Side-chain replacements in a nanobody against a YkuD domain-containing protein

The target is a YkuD domain-containing protein from unclassified Gammaproteobacteria: MAANLNIAAAAIFLAAGFSANQAVFASPVATNLSAQRLIIQKIEKQNPQLSENALLAGVRAYDHLRADGKDNQQLLTIVNFNRPSNEKRLWVLNMANGDTQYFTYVAQGQNTGLNVAKHFSNVANTHESSIGVYLTGKTYYGKDGHSMRLHGLDKGFNSNVFKRYIVMHPAWYVSKSFAEKYGRIGRTYGCFGLSERMAPKIIPTIKNGTVMVAYYPNKQWLATSPYEQPLS

The starting nanobody, numbered sequentially rather than by an antibody scheme: EVQLVESGGGLVQPGGSLRLSCAASDYSLSDYAVGWYRQAPGKGREFVAAIVGTDFTSYADSVKGRFTISRDNSKNTVYLQMNSLRAEDTAVYYCAAGRLDVLEFGYWGQGTQVTVSS

Predicted structure:
Amino acid sequence: MAANLNIAAAAIFLAAGFSANQAVFASPVATNLSAQRLIIQKIEKQNPQLSENALLAGVRAYDHLRADGKDNQQLLTIVNFNRPSNEKRLWVLNMANGDTQYFTYVAQGQNTGLNVAKHFSNVANTHESSIGVYLTGKTYYGKDGHSMRLHGLDKGFNSNVFKRYIVMHPAWYVSKSFAEKYGRIGRTYGCFGLSERMAPKIIPTIKNGTVMVAYYPNKQWLATSPYEQPLS
Amino acid sequence: EVQLVESGGGLVQPGGSLRLSCAASDYSLSDYAVGWYRQAPGKGREFVAAIVGTDFTSYADSVKGRFTISRDNSKNTVYLQMNSLRAEDTAVYYCAAGRLDVLEFGYWGQGTQVTVSS
């Protein structure tokens, strides 16, 4: 029986309920879906601290922006605010091959929470972090050092971050030793603070048009963000 | 508003030492985290060192082992002892302070020049 079982993707779909005998030829689309699935499996295997919900939210946003032609570097940054600040909760992922380029600490706004993030805002001067989908922007040198502008794409959640001057910057109060001493890291006025060691590595890597997702399991955000819906 | 005054900059040969001071006259620095930043000509401002309370210090990798930040609350002064100076340490050095509950530095001095040259 030389059924062209070119249906490895169809094998799962066939196991999911076909009643007829068919042969199909593999397509470039099926090959691409299999390649992406392997990339996601590699990320999961390498990153047990990256929750499935945070990863899937990141991948959905990445796929939307890649389809829109906005991704030019095949990088995805995920910040999981559902983890406490004294744990590593920022991932930089290579979406071409599934490598984890960075896994580190990131600070939150002072009014977002002490160790555990609870409060988020799109409003200026709240000193709260903003959840949602971002594109990274240009870098500059500011009072904290080499810093990166951010464009928030989720209306009502992070769409004001550019005009609020919410950036990614080096922060001396972000480190393993600070976290061990105090049971948390320091806090910003809403910016994404990276350690002085990691900021010079991460910022040049992810600048100028890469996808970043600041994840929290917020029902309204997940239900309404266009970047968190299935691709049509 | 906290006003910070740096002193102790100057010209020094490679391998030499300097001690920078950061003082405030009307405010207790013990209620603040205090740090040092530097800016070389044509470059961005970069972190050097910070001190929180009496027992937590943080250093940039480029200065670790050569520079020491310390605090003397009786003089309301924070020091940066700089040993084994290199040409790459040439910069304007700024003192900065932030409230302990936030730690973002909101108050800055005018800076003091350090030049490391033969």

All structures and binding changes here come from a model's assessment of each variant's interface, not from measurement.

What happens with V102→H + L103→I + E104→V in the binder's CDR3 loop?

Prediction: The variant comes out far behind the starting design. Valine at 104 loses glutamate's salt bridge to target K143 and its hydrogen bonds to H169 and Y173. Binder I103 gives up target F178 and a backbone hydrogen bond to W172, while binder H102 no longer reaches target Y189. No single replacement can be blamed, and the start remains the working design.

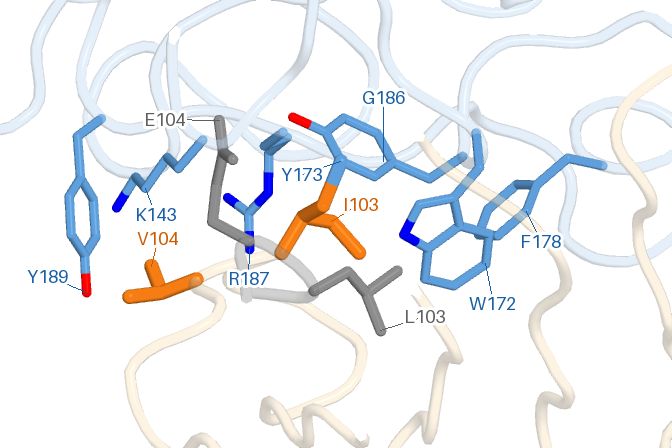
E104→V and L103→I near target K143, W172, Y173 and Y189, with old side chains gray, new ones orange and target residues blue. Each close-up shows one of several predicted models, with close polar atoms joined by dashes; some don't hold up in repeat predictions, and the text doesn't count them.

How does the CDR3 replacement F105→M fare?

Prediction: It is predicted to strengthen binding and enters the working design. Both side chains rest against target W172, and a backbone hydrogen bond to target K143 drops out of this model. Flexible methionine may fit the tryptophan more comfortably, but the contacts alone do not explain the gain.

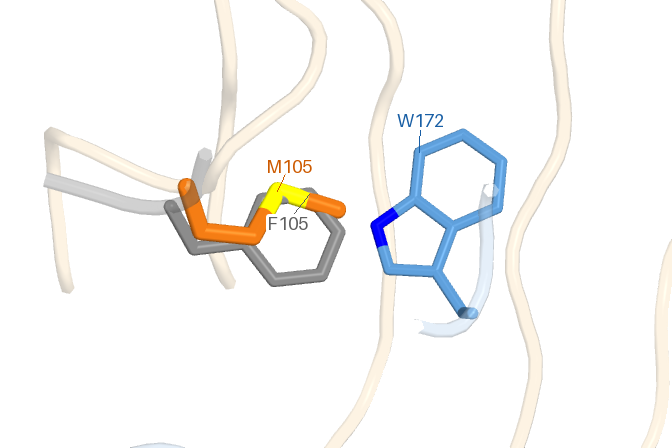
F105→M beside target W172.

What does removing a CDR3 side chain with V102→G do?

Prediction: The modelled interface deteriorates. Glycine keeps the backbone hydrogen bond that valine now makes with target R187, but loses the contacts with Q110 and Y189. Binder E104 also stops leaning on target Y173. Less packing and a looser loop are plausible causes, and valine stays.

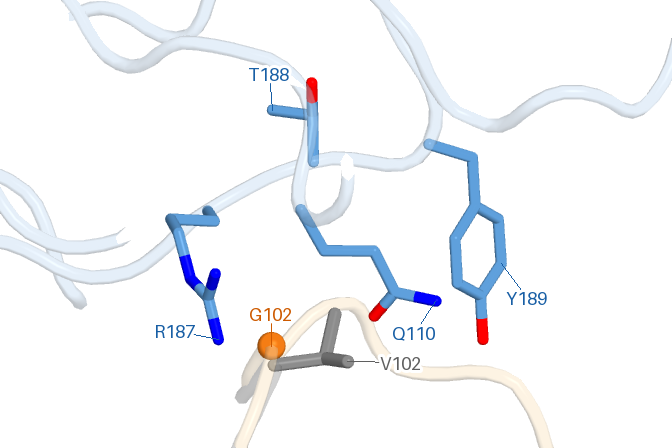
V102→G among target Q110, R187, T188 and Y189.

What if CDR3 loses a charge through E104→M?

Prediction: Binding is predicted to weaken sharply, so glutamate is retained. Methionine touches only target Y189, losing contact with T188 and both packing and hydrogen bonding with Y173. Binder V102 also loses its bond to target R187, and binder W108 its contact with target K143. Glutamate's interactions appear to outweigh any repulsion from nearby target D144.

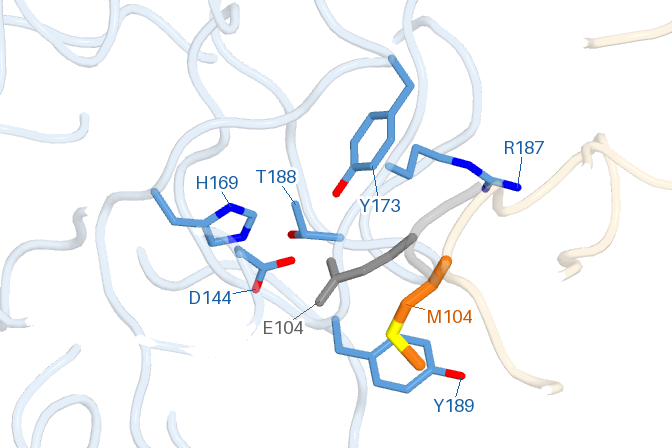
E104→M with target D144, H169, Y173 and Y189.

Over in the binder's CDR2, what is the effect of F56→L?

Prediction: This variant falls well behind the working design and is dropped. Phenylalanine lies along the target helix bearing S177, F178, K181 and Y182, and leucine keeps all but S177. It may cover this surface less well than a flat ring, though so small a contact change hardly explains so large a setback.

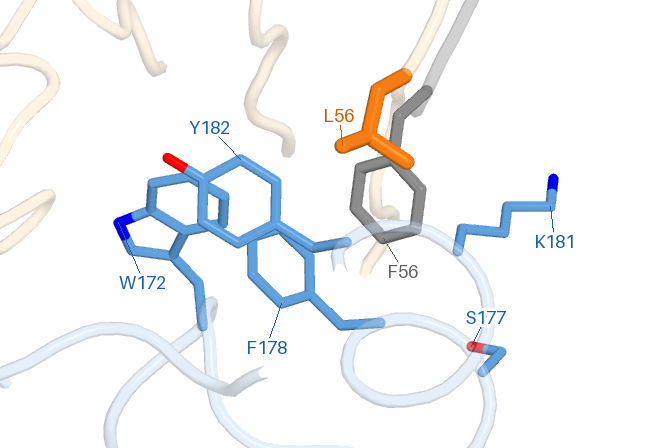
F56→L against target S177, F178, K181 and Y182.

How about S58→E, also in CDR2?

Prediction: The modelled interface is about as good as before, and serine stays. Serine only grazes target W172, whereas the longer glutamate hydrogen-bonds to target S175 and S177. Meanwhile binder E104 loses its packing against target Y173, which may offset the new bonds.

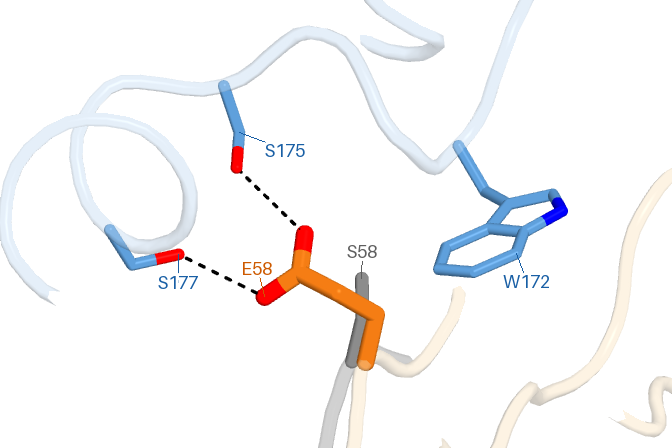
S58→E near target W172, S175 and S177.

What comes of placing an acid in CDR2 with F56→D?

Prediction: It finishes roughly level with the working design, which keeps F56. Aspartate gives up target S177 and F178 but stays against K181 and Y182, adding a salt bridge to the lysine and a hydrogen bond to the tyrosine. Binder D55 loses its own bridge to that lysine. Polar bonds, which leucine cannot offer, seem to compensate for the missing ring.

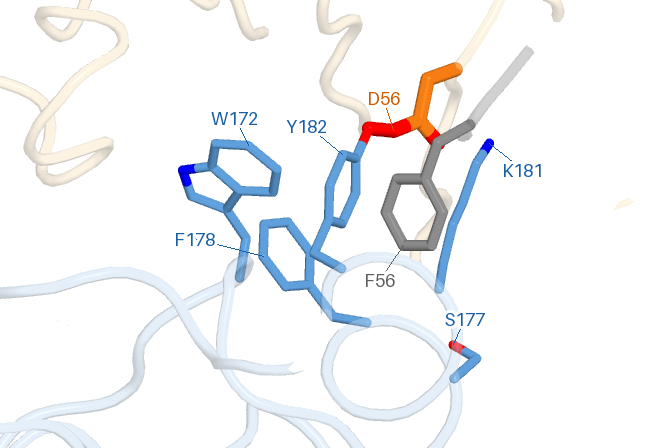
F56→D alongside target S177, F178, K181 and Y182.

Where does V52→I + V102→N + M105→F, spanning CDR2 and CDR3, leave the binder?

Prediction: Expected binding is essentially unchanged, and the combination is not adopted. Isoleucine at 52 reaches beyond target W172 to F178 and Y182. Asparagine at 102 trades the backbone bond with target R187 for hydrogen bonds to Q110 and Y189, and phenylalanine at 105 still meets target W172. Undoing the earlier methionine gain could be masking a benefit elsewhere.

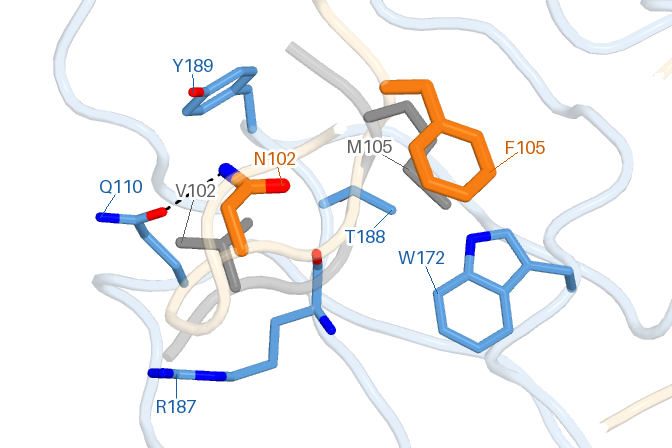
V102→N and M105→F with target Q110, W172, R187 and Y189.

What follows when L103→R puts a positive charge in CDR3?

Prediction: The modelled interface deteriorates badly, so leucine remains. Arginine contacts the same target aromatics, W172, Y173 and F178, but brings its charge close to target R184. The salt bridge from binder D61 to target R197 disappears, as does the backbone bond from binder V102 to target R187. Repulsion and the cost of burying a charge are likely contributors.

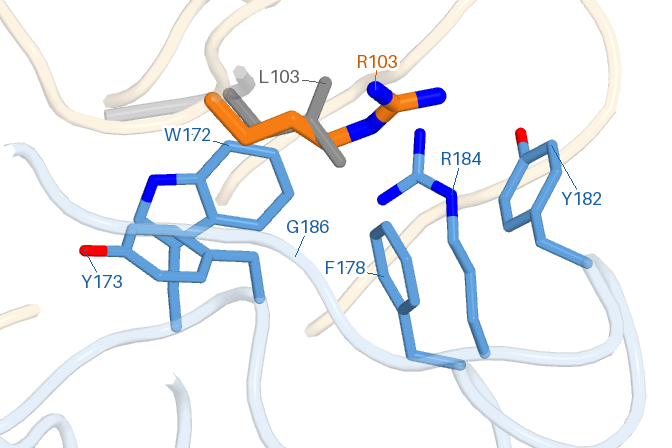
L103→R amid target W172, Y173, F178 and R184.

What does the CDR2 replacement V52→I do alone?

Prediction: It comes out ahead and joins the working design. With an extra carbon, the side chain keeps target W172 and adds F178 and Y182, probably filling the space between these rings more completely. Elsewhere, binder V102 gains contact with target T188, and binder R45 loses touch with target K143.

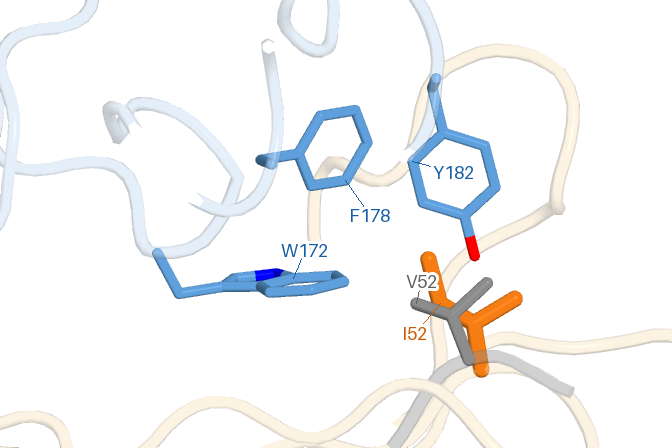
V52→I next to target W172, F178 and Y182.

How does CDR3 respond to V102→T?

Prediction: Computed binding holds about steady, and the working design keeps valine. The similarly shaped threonine still meets target Q110 and Y189, but lacks the T188 contact and the backbone bond with R187. Hydrogen bonds from binder D101 to target Q110 and from binder E104 to target H169 also go, apparently at little net cost.

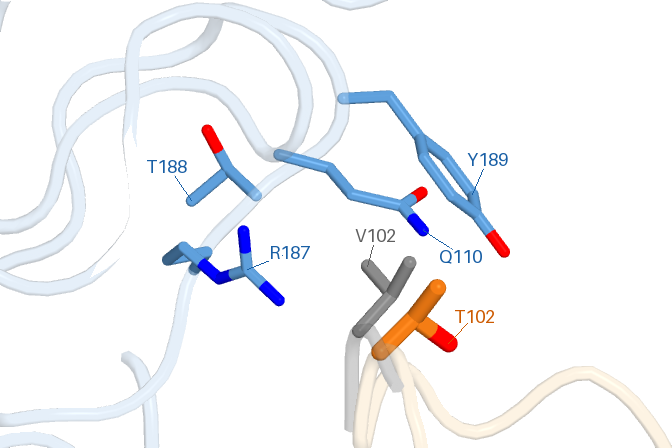
V102→T with target Q110, R187, T188 and Y189.

And if I52→N places an amide in CDR2?

Prediction: The variant lands far behind, and isoleucine stays. The model cannot place this binder reliably, so its contacts are unknown. Isoleucine sits against target W172, F178 and Y182, a setting that presumably suits a hydrocarbon better than a polar amide.

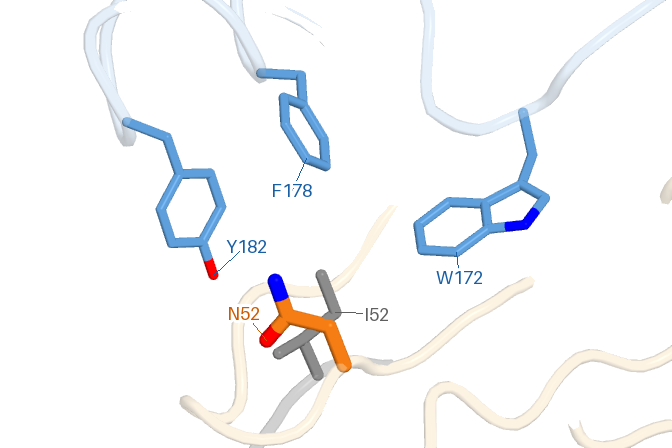
I52→N, overlaid on the earlier design's pose, with target W172, F178 and Y182.

What is the result of D101→E + V102→T + G106→D in CDR3?

Prediction: The modelled interface improves, and all three replacements are carried forward. Glycine at 106 has no steady target contact, whereas aspartate lies against target Y189 and hydrogen-bonds to it. Binder E101 merely brushes target R187, losing aspartate's hydrogen bonds to that residue and Q110. Binder T102 keeps only target Y189, and binder E104 loses its links to target H169 and T188. The new bond to Y189 is a tempting explanation, since V102→T alone is neutral, but neither of the other replacements is tested separately.

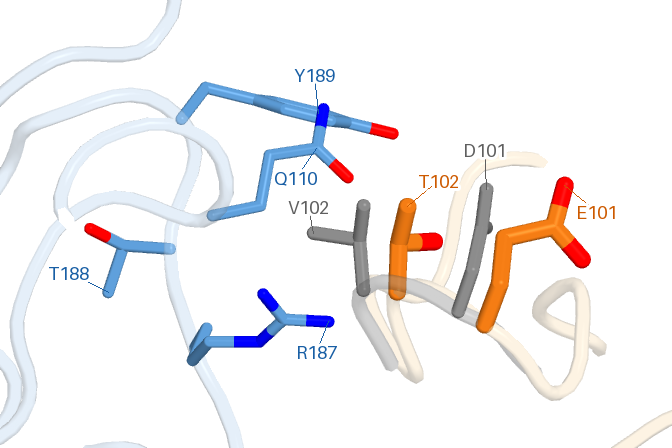
V102→T and D101→E near target Q110, R187, T188 and Y189.

What about trimming a methyl group from CDR3 with T102→S?

Prediction: The replacement is predicted to weaken binding, so threonine is kept. Serine retains target Y189, adds a hydrogen bond to it and reaches Q110, while binder E104 regains target T188. These added contacts do not explain the decline. Branched threonine may simply hold the loop in shape better.

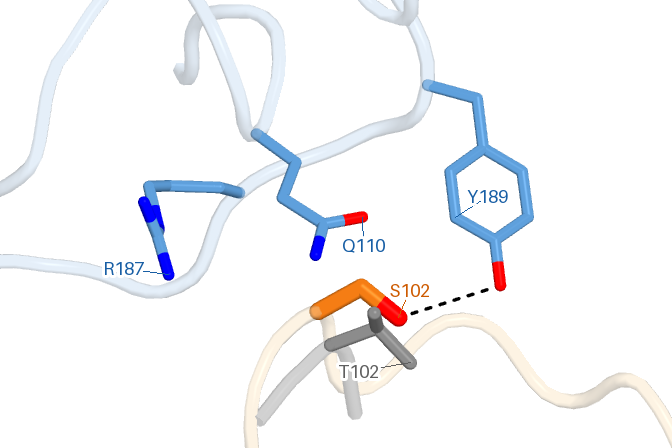
T102→S beside target Q110, R187 and Y189.

The best design overall carries V52→I + D101→E + V102→T + F105→M + G106→D. It comes out far ahead of the start in the prediction, with a confidently modelled interface.

Its sequence is: EVQLVESGGGLVQPGGSLRLSCAASDYSLSDYAVGWYRQAPGKGREFVAAIIGTDFTSYADSVKGRFTISRDNSKNTVYLQMNSLRAEDTAVYYCAAGRLETLEMDYWGQGTQVTVSS

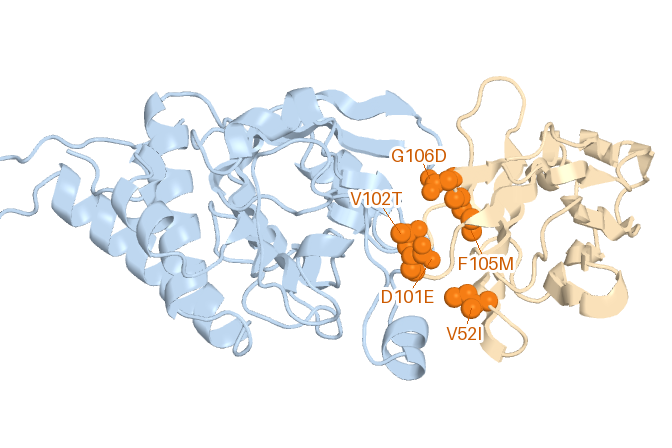
The final complex, with the target pale blue, the binder pale orange and side chains that differ from the start as orange spheres.

What does this target want from a binder?

The predictions favor nonpolar cover around target W172 and its aromatic neighbors, supplied by binder A33, F47, A50, I52, L103 and M105. Isoleucine is preferred to valine at binder position 52, and methionine to phenylalanine at 105. Asparagine at 52 and arginine at 103 are best avoided. Against the target helix, binder position 56 accepts either phenylalanine's broad ring or aspartate's polar bonds, but fares poorly with leucine.

The predictions also favor glutamate at binder position 104, which bonds to target K143 and Y173, over a nonpolar side chain. Near target Y189, binder position 102 does better with branched valine or threonine than with the smaller glycine or serine. Binder E101 and D106 are supported only as a set with T102. Extra hydrogen bonds alone are no assurance of better predicted binding.